Mutating a minibinder against a YhcH/YjgK/YiaL family protein

The target is a YhcH/YjgK/YiaL family protein from Muribaculaceae. Its site combines strands bearing hydrophobic and charged side chains with largely polar loops. Nothing here is measured: all structures and outcomes are computational predictions.

Target sequence: MIIGKLSDTQSVERLHPLFRDAFEWLRANAATAHVAGISPVVLKEGKLWANVETPQMKAREEQVLEVHRKYIDIHVPVDKVEVMGYLPTSSLKQVREAYDANRDIAFYTDAPMAYVTIQPGEFAIVTPEDAHAPIIGEGEVKKICVKVECGY

Starting binder, 91 residues: GEIKLELKAAELKTVDGQDYVVLKVHLEFDGEEVDIIAVVFMDKEKDPAQLVELKMPKELYRKFSDVERGKLISAILKKARAAYKEFVAQQ

The binder engages mainly through helix 2, whose contacts run from target Trp49 and Arg103 to target Val42 and Glu45. Each step mutates the parent, meaning the best design so far.

Step 1. Ser65 to Glu changes a loop residue resting on target Arg103, and Val67 to Tyr changes a helix 2 residue nestled among target Trp49, Tyr71, Arg103 and Asp104. Predicted affinity is much lower. No reliable binding mode emerges, perhaps because tyrosine is too large for the space valine fills.

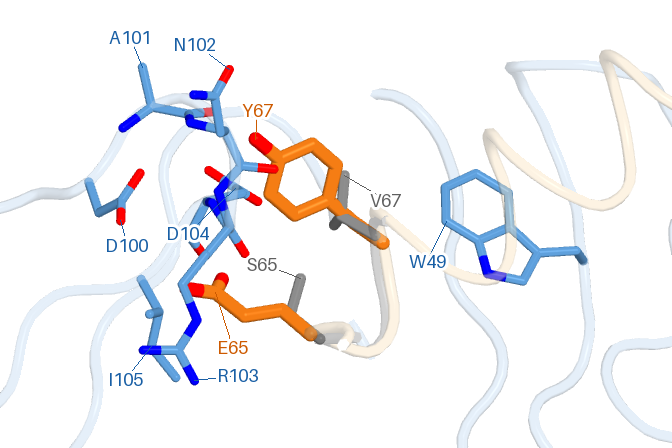
Val67 to Tyr and Ser65 to Glu overlaid on the parent's pose near target Trp49 and Arg103, with old side chains gray, new ones orange and target residues blue. Each close-up shows one of several predicted models, with close polar atoms joined by dashes; the text counts only contacts that most of the models share.

Step 2. Asp66 to Ile and Arg81 to Gly both alter helix 2. Asp66 touches target Asn51 and Lys147, lies near Glu53 and makes a backbone hydrogen bond to Trp49; Arg81 forms a salt bridge with target Glu45. The pair is predicted to be strongly deleterious. The binder's placement becomes uncertain, plausibly because polar contacts are removed and glycine weakens the helix.

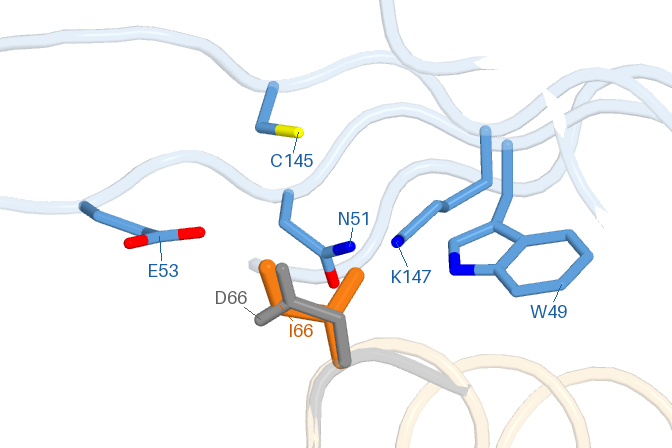
Asp66 to Ile overlaid on the parent's pose, near target Asn51, Glu53 and Lys147.

Step 3. Ser65 to Glu, beside target Arg103, now accompanies Lys78 to His, at a helix 2 position grazing target Glu45. This variant underperforms badly in silico, with no convincing complex. Placing an acid near an arginine evidently does not guarantee a gain.

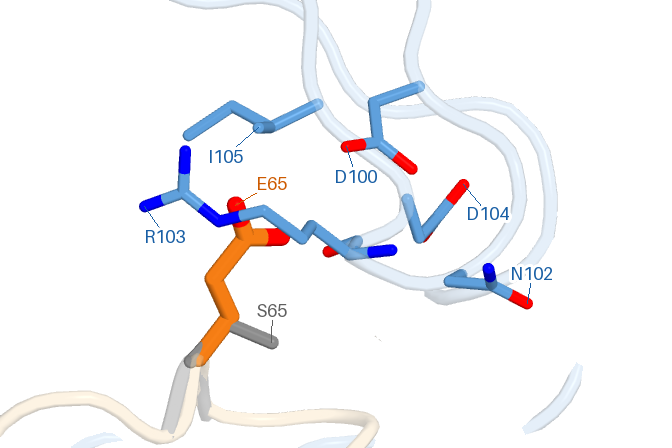
Ser65 to Glu overlaid on the parent's pose, near target Arg103 and Asp104.

Step 4. Helix 2 receives Lys71 to Arg and Ile73 to Phe. The lysine brushes target Asn102, while the isoleucine rests on target Pro40 and Val42. The modelled interface improves, and both mutations enter the parent. Arg71 hydrogen-bonds to the backbone of target Asn102, despite the like charge of target Lys70 nearby, and Phe73 covers target Ile38, Ser39 and Pro40. Either gain may outweigh binder Asp66 losing its Trp49 bond and Lys147 contact.

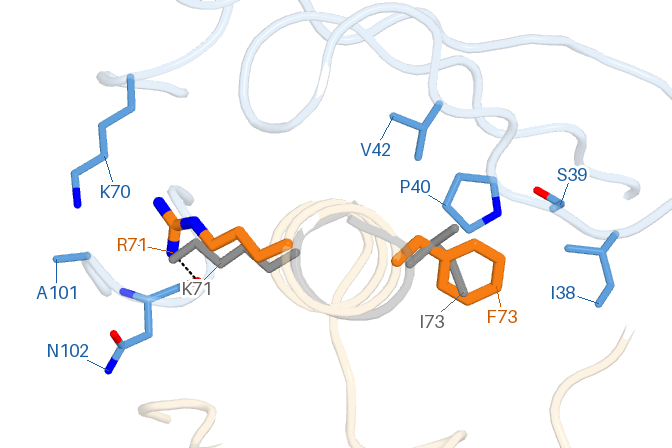
Ile73 to Phe and Lys71 to Arg, with target Ile38, Pro40, Lys70 and Asn102.

Step 5. Gly70 to Gln adds a side chain where helix 2 skims target Pro40 and Trp49, and Phe73 to Met replaces the ring on target residues 38 to 40. Predicted affinity is far lower. Gln70 reaches target Trp49 and hydrogen-bonds to the Gly46 backbone, while Met73 meets target Pro40 and Val42. However, binder Val67 and Glu68 lose contacts with target residues 102 to 104, suggesting a shifted helix.

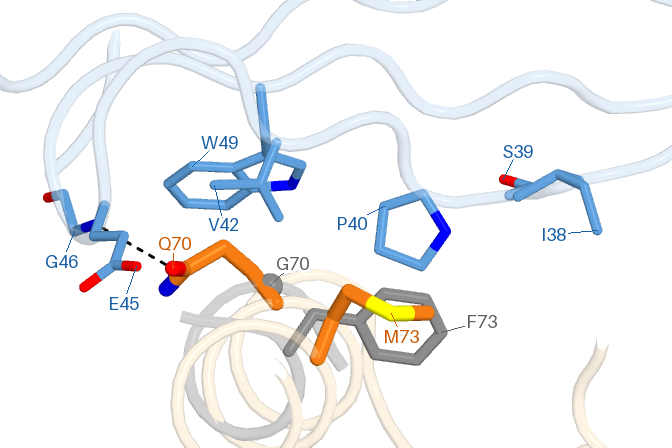
Phe73 to Met and Gly70 to Gln, with target Pro40, Val42, Gly46 and Trp49.

Step 6. Glu68 to Asn changes a helix 2 residue that touches target Asn102 and forms a salt bridge with Arg103; Gly70 to Met adds bulk near target Trp49. The modelled interface deteriorates. Met70 contacts target Gly46 and Trp49, but Asn68 only grazes target Asn102, and binder Val67, Arg71 and Phe73 all shed interactions. The new packing apparently fails to repay these losses.

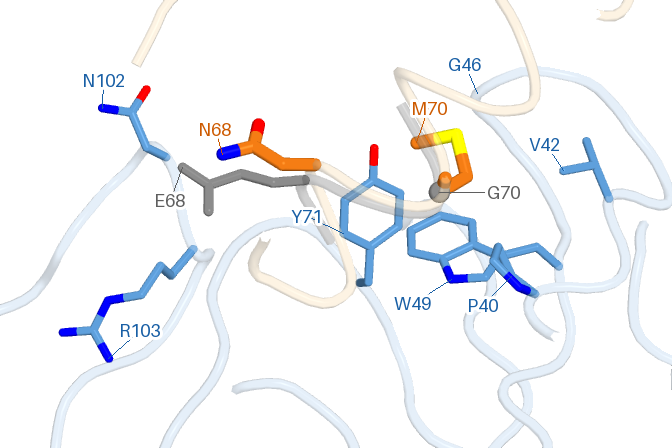
Gly70 to Met and Glu68 to Asn, with target Gly46, Trp49, Asn102 and Arg103.

Step 7. Ser65 to Asp and Val67 to Glu put acids at two positions touching target Arg103. The combination is predicted to be highly deleterious, and no dependable docking results. A likely cost is burying a charge among target Trp49, Tyr71 and the already acidic Asp104.

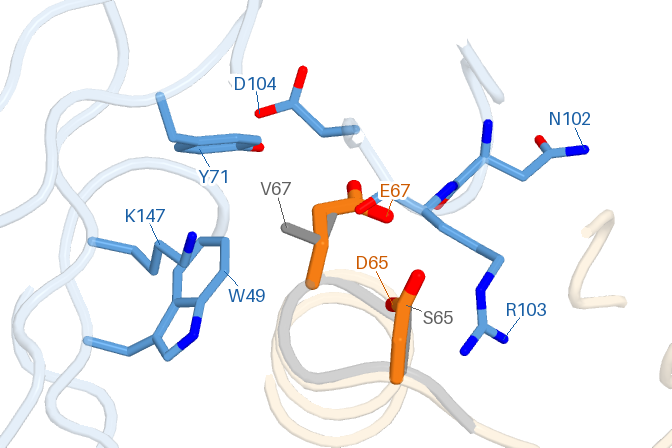
Val67 to Glu and Ser65 to Asp overlaid on the parent's pose, near target Trp49, Arg103 and Asp104.

Step 8. Lys63 to Arg alters a helix 1 residue whose backbone hydrogen-bonds to target Arg103, and Arg69 to Gln shortens a helix 2 side chain lying on target Pro40. Predicted affinity is sharply lower, and the binding geometry is unresolved. Glutamine may cover the proline less well, though the two effects cannot be separated.

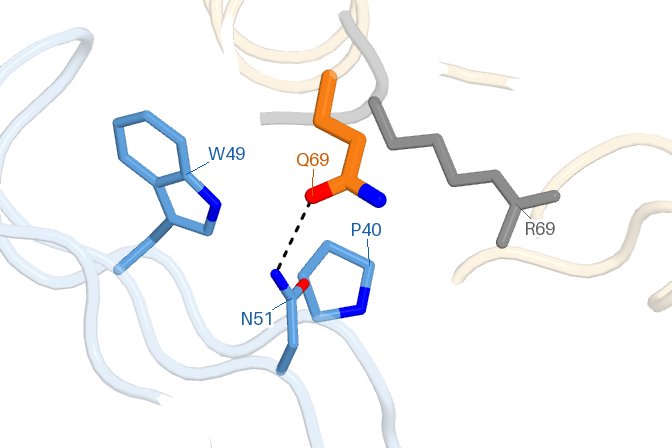
Arg69 to Gln, with target Pro40, Trp49 and Asn51.

Step 9. Gly1 to Thr, at the N-terminus, and Leu54 to Phe, in strand 4, change residues that lightly touch target Asn102 and Ile38, respectively. The variant greatly underperforms in silico. Thr1 grazes target Asn102 and Arg103, and Phe54 finds no lasting partner. Binder Asp66 recovers its starting contacts, but Glu68 leaves target Asn102 and Phe73 leaves target Ile38, hinting at an indirect change in seating.

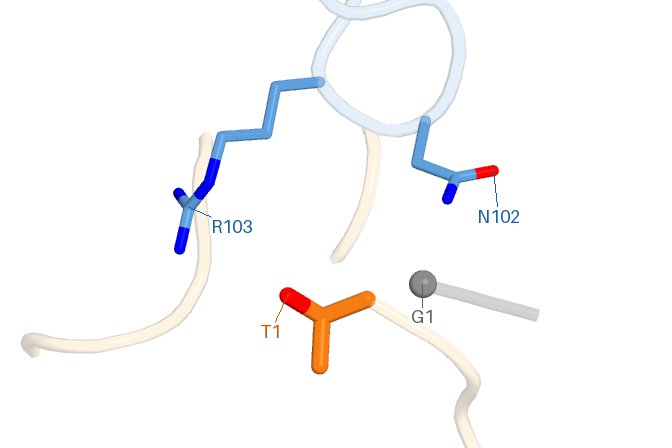
Gly1 to Thr, with target Asn102 and Arg103.

Step 10. Gly1 to Leu, near target Asn102, is paired with Lys78 to His, where the lysine now lies against target Glu45. The modelled interface deteriorates markedly. Leu1 makes only glancing contact, and His78 scarcely reaches Glu45. Shorter and mostly uncharged, histidine may suit that acid poorly, but the contacts hardly explain so large a drop.

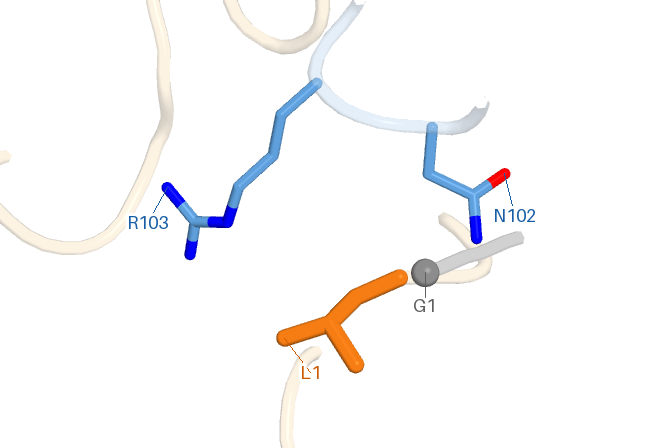
Gly1 to Leu, with target Asn102 and Arg103.

Step 11. Gly1 to Ser again varies the terminus by target Asn102, while Arg69 to Phe replaces the arginine on target Pro40. Predicted affinity is much lower, and the binder has no well-defined position. Rings often stack on proline, but this spot may need arginine's flexible reach or charge.

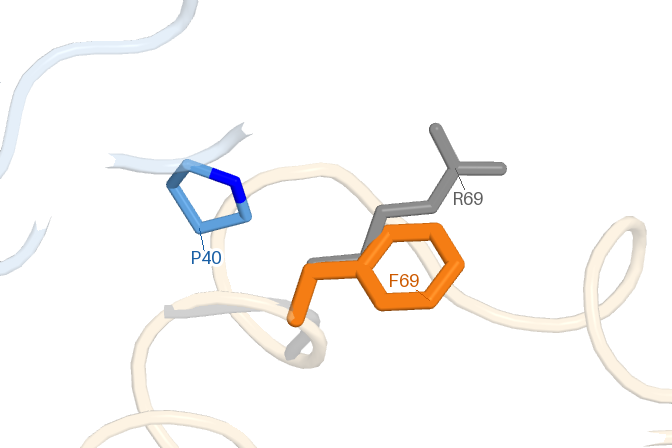
Arg69 to Phe overlaid on the parent's pose, beside target Pro40.

Step 12. Pro48 to Tyr changes a strand 4 residue touching target Val42 and Leu43. Arg71 to Lys restores the starting residue where arginine bonds to the backbone of target Asn102. The variant outperforms the parent in silico and replaces it. Lys71 keeps that hydrogen bond, Tyr48 only brushes target Val42, and binder Arg81 gains packing against target Glu45. Removing proline may relax the strand, but neither mutation is tested alone.

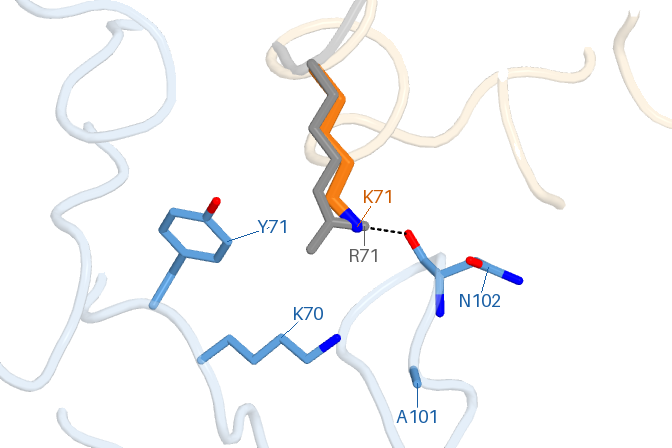
Arg71 to Lys, with target Lys70 and Asn102.

Step 13. Val67 to Ile enlarges the residue among target Trp49, Tyr71, Arg103, Asp104 and Lys147, and Gly70 to Gln returns near target Pro40 and Trp49. Together they are predicted to be deleterious. Ile67 keeps all those partners except Lys147. Gln70 bonds to the backbone of target Gly46 as binder Ser74 stops doing so, which looks like a mere exchange.

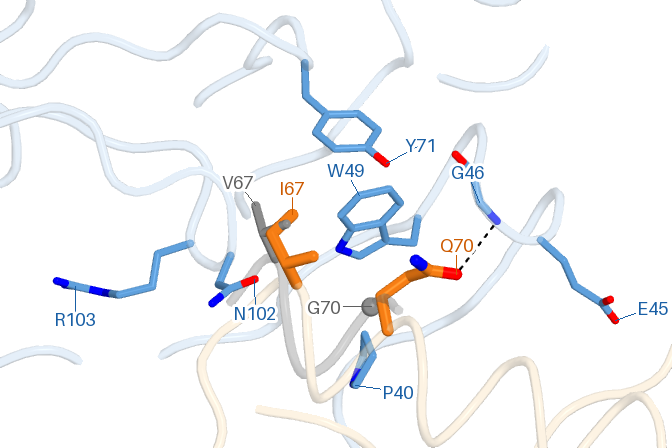
Val67 to Ile and Gly70 to Gln, with target Gly46, Trp49, Tyr71 and Arg103.

Step 14. Tyr61 to Gln replaces a helix 1 residue hydrogen-bonded to the backbone of target Ser39, alongside Gly70 to Gln by target Trp49. The modelled interface deteriorates severely. Gln61 makes no stable contact, probably for lack of reach. Gln70 and Ser65 gain bonds to the target backbone, yet Val67 loses target Asp104 and Glu68 loses target Asn102.

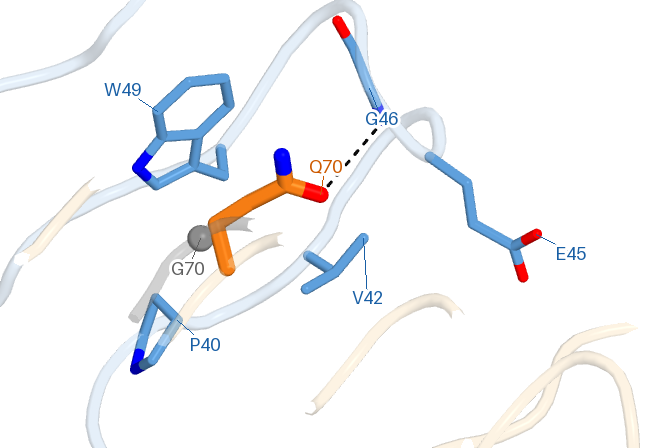
Gly70 to Gln, with target Pro40, Gly46 and Trp49.

Step 15. Gln50 to Asn changes a strand 4 residue with no persistent target partner, and Phe73 to Met swaps the ring on target Ile38, Ser39 and Pro40. Predicted affinity is far lower. Asn50 stays unengaged, while Met73 settles on target Pro40 and Val42. Binder Asp66 regains contacts, but Ser74 and Lys78 lose interactions with target Gly46 and Glu45. The missing ring seems the likelier cause.

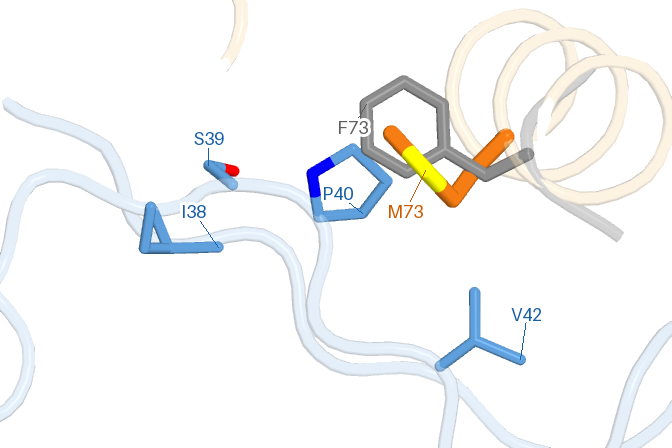
Phe73 to Met, with target Ile38, Ser39, Pro40 and Val42.

Step 16. Gly70 to Gln and Phe73 to Met, both near target Pro40, repeat step 5 on the current parent. The pair again underperforms heavily in silico. Gln70 reaches target Gly46 and Trp49, Met73 holds only target Pro40, and contacts with target Asn102 and Asp104 are lost. The same shift in seating may be responsible.

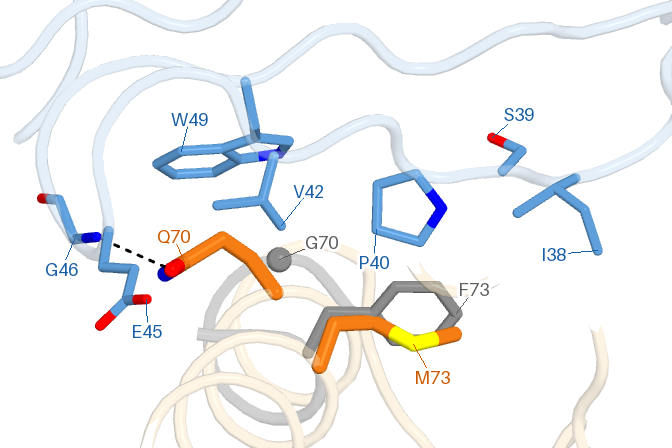
Phe73 to Met and Gly70 to Gln, with target Ile38, Pro40, Gly46 and Trp49.

Step 17. Ser65 to Ala trims the residue against target Arg103, and Arg81 to Ser shortens the salt-bridge partner of target Glu45. The predicted effect is strongly deleterious, leaving no trustworthy complex. Serine cannot replace the ion pair, and the hydroxyl at position 65 may also matter.

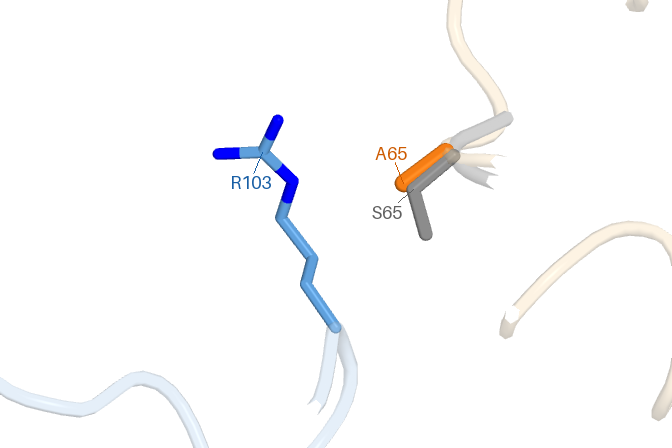
Ser65 to Ala overlaid on the parent's pose, beside target Arg103.

Step 18. Val67 to Ile, against target Trp49 and Tyr71, joins Phe73 to Met, against target residues 38 to 40. Predicted affinity is much lower, with no reliable bound arrangement. Both replacements are hydrophobic, so shape probably matters too.

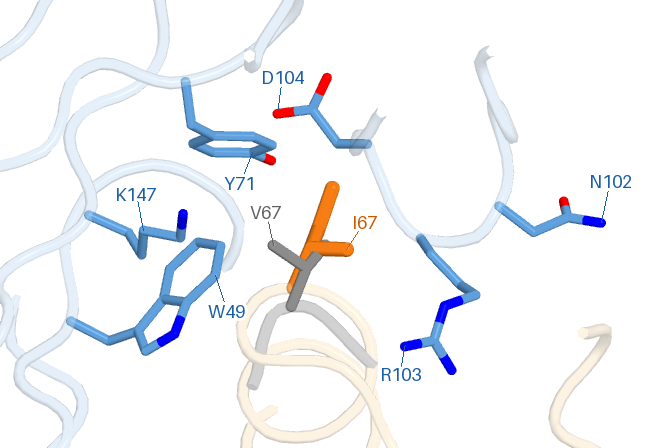
Val67 to Ile, with target Trp49, Tyr71, Asp104 and Lys147.

The best design comes from step 12. It differs from the start by Pro48 to Tyr and Ile73 to Phe, its predicted affinity is much higher, and its interface is modelled with confidence.

Final binder: GEIKLELKAAELKTVDGQDYVVLKVHLEFDGEEVDIIAVVFMDKEKDYAQLVELKMPKELYRKFSDVERGKLFSAILKKARAAYKEFVAQQ

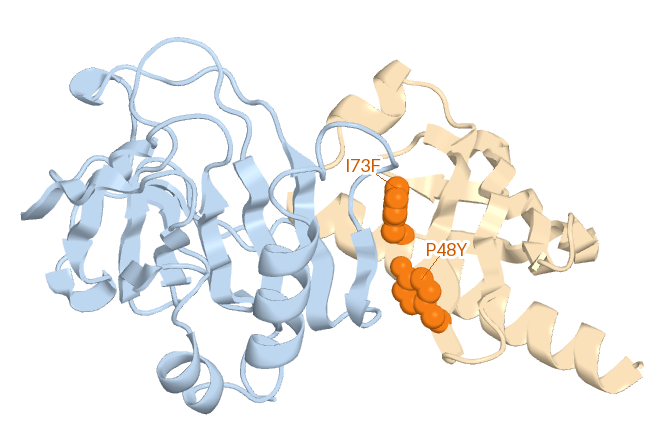
The final complex, with the target pale blue, the binder pale orange and side chains that differ from the start as orange spheres.

The predictions favor a helix with two well-fitted hydrophobic contacts: a compact valine at binder position 67, against target Trp49 and Tyr71, and an aromatic ring at 73, across target Ile38 to Pro40. They also favor Leu77 on target Val42, long basic side chains at 78 and 81 facing target Glu45, and Arg69 on target Pro40. Binder Tyr61, Lys71 and Ser74 supply hydrogen bonds to the target backbone, while polar Ser65, Asp66 and Glu68 meet target Arg103, Asn51 and Asn102, respectively.

Because every step pairs two mutations, these preferences are inferences. The predictions disfavor variants with bulk or charge at 67, methionine at 73, or replacements for Gly1, Ser65, Arg69 or Arg81. They also favor keeping glycine at 70, since its longer replacements gain local contacts while others are lost across the interface.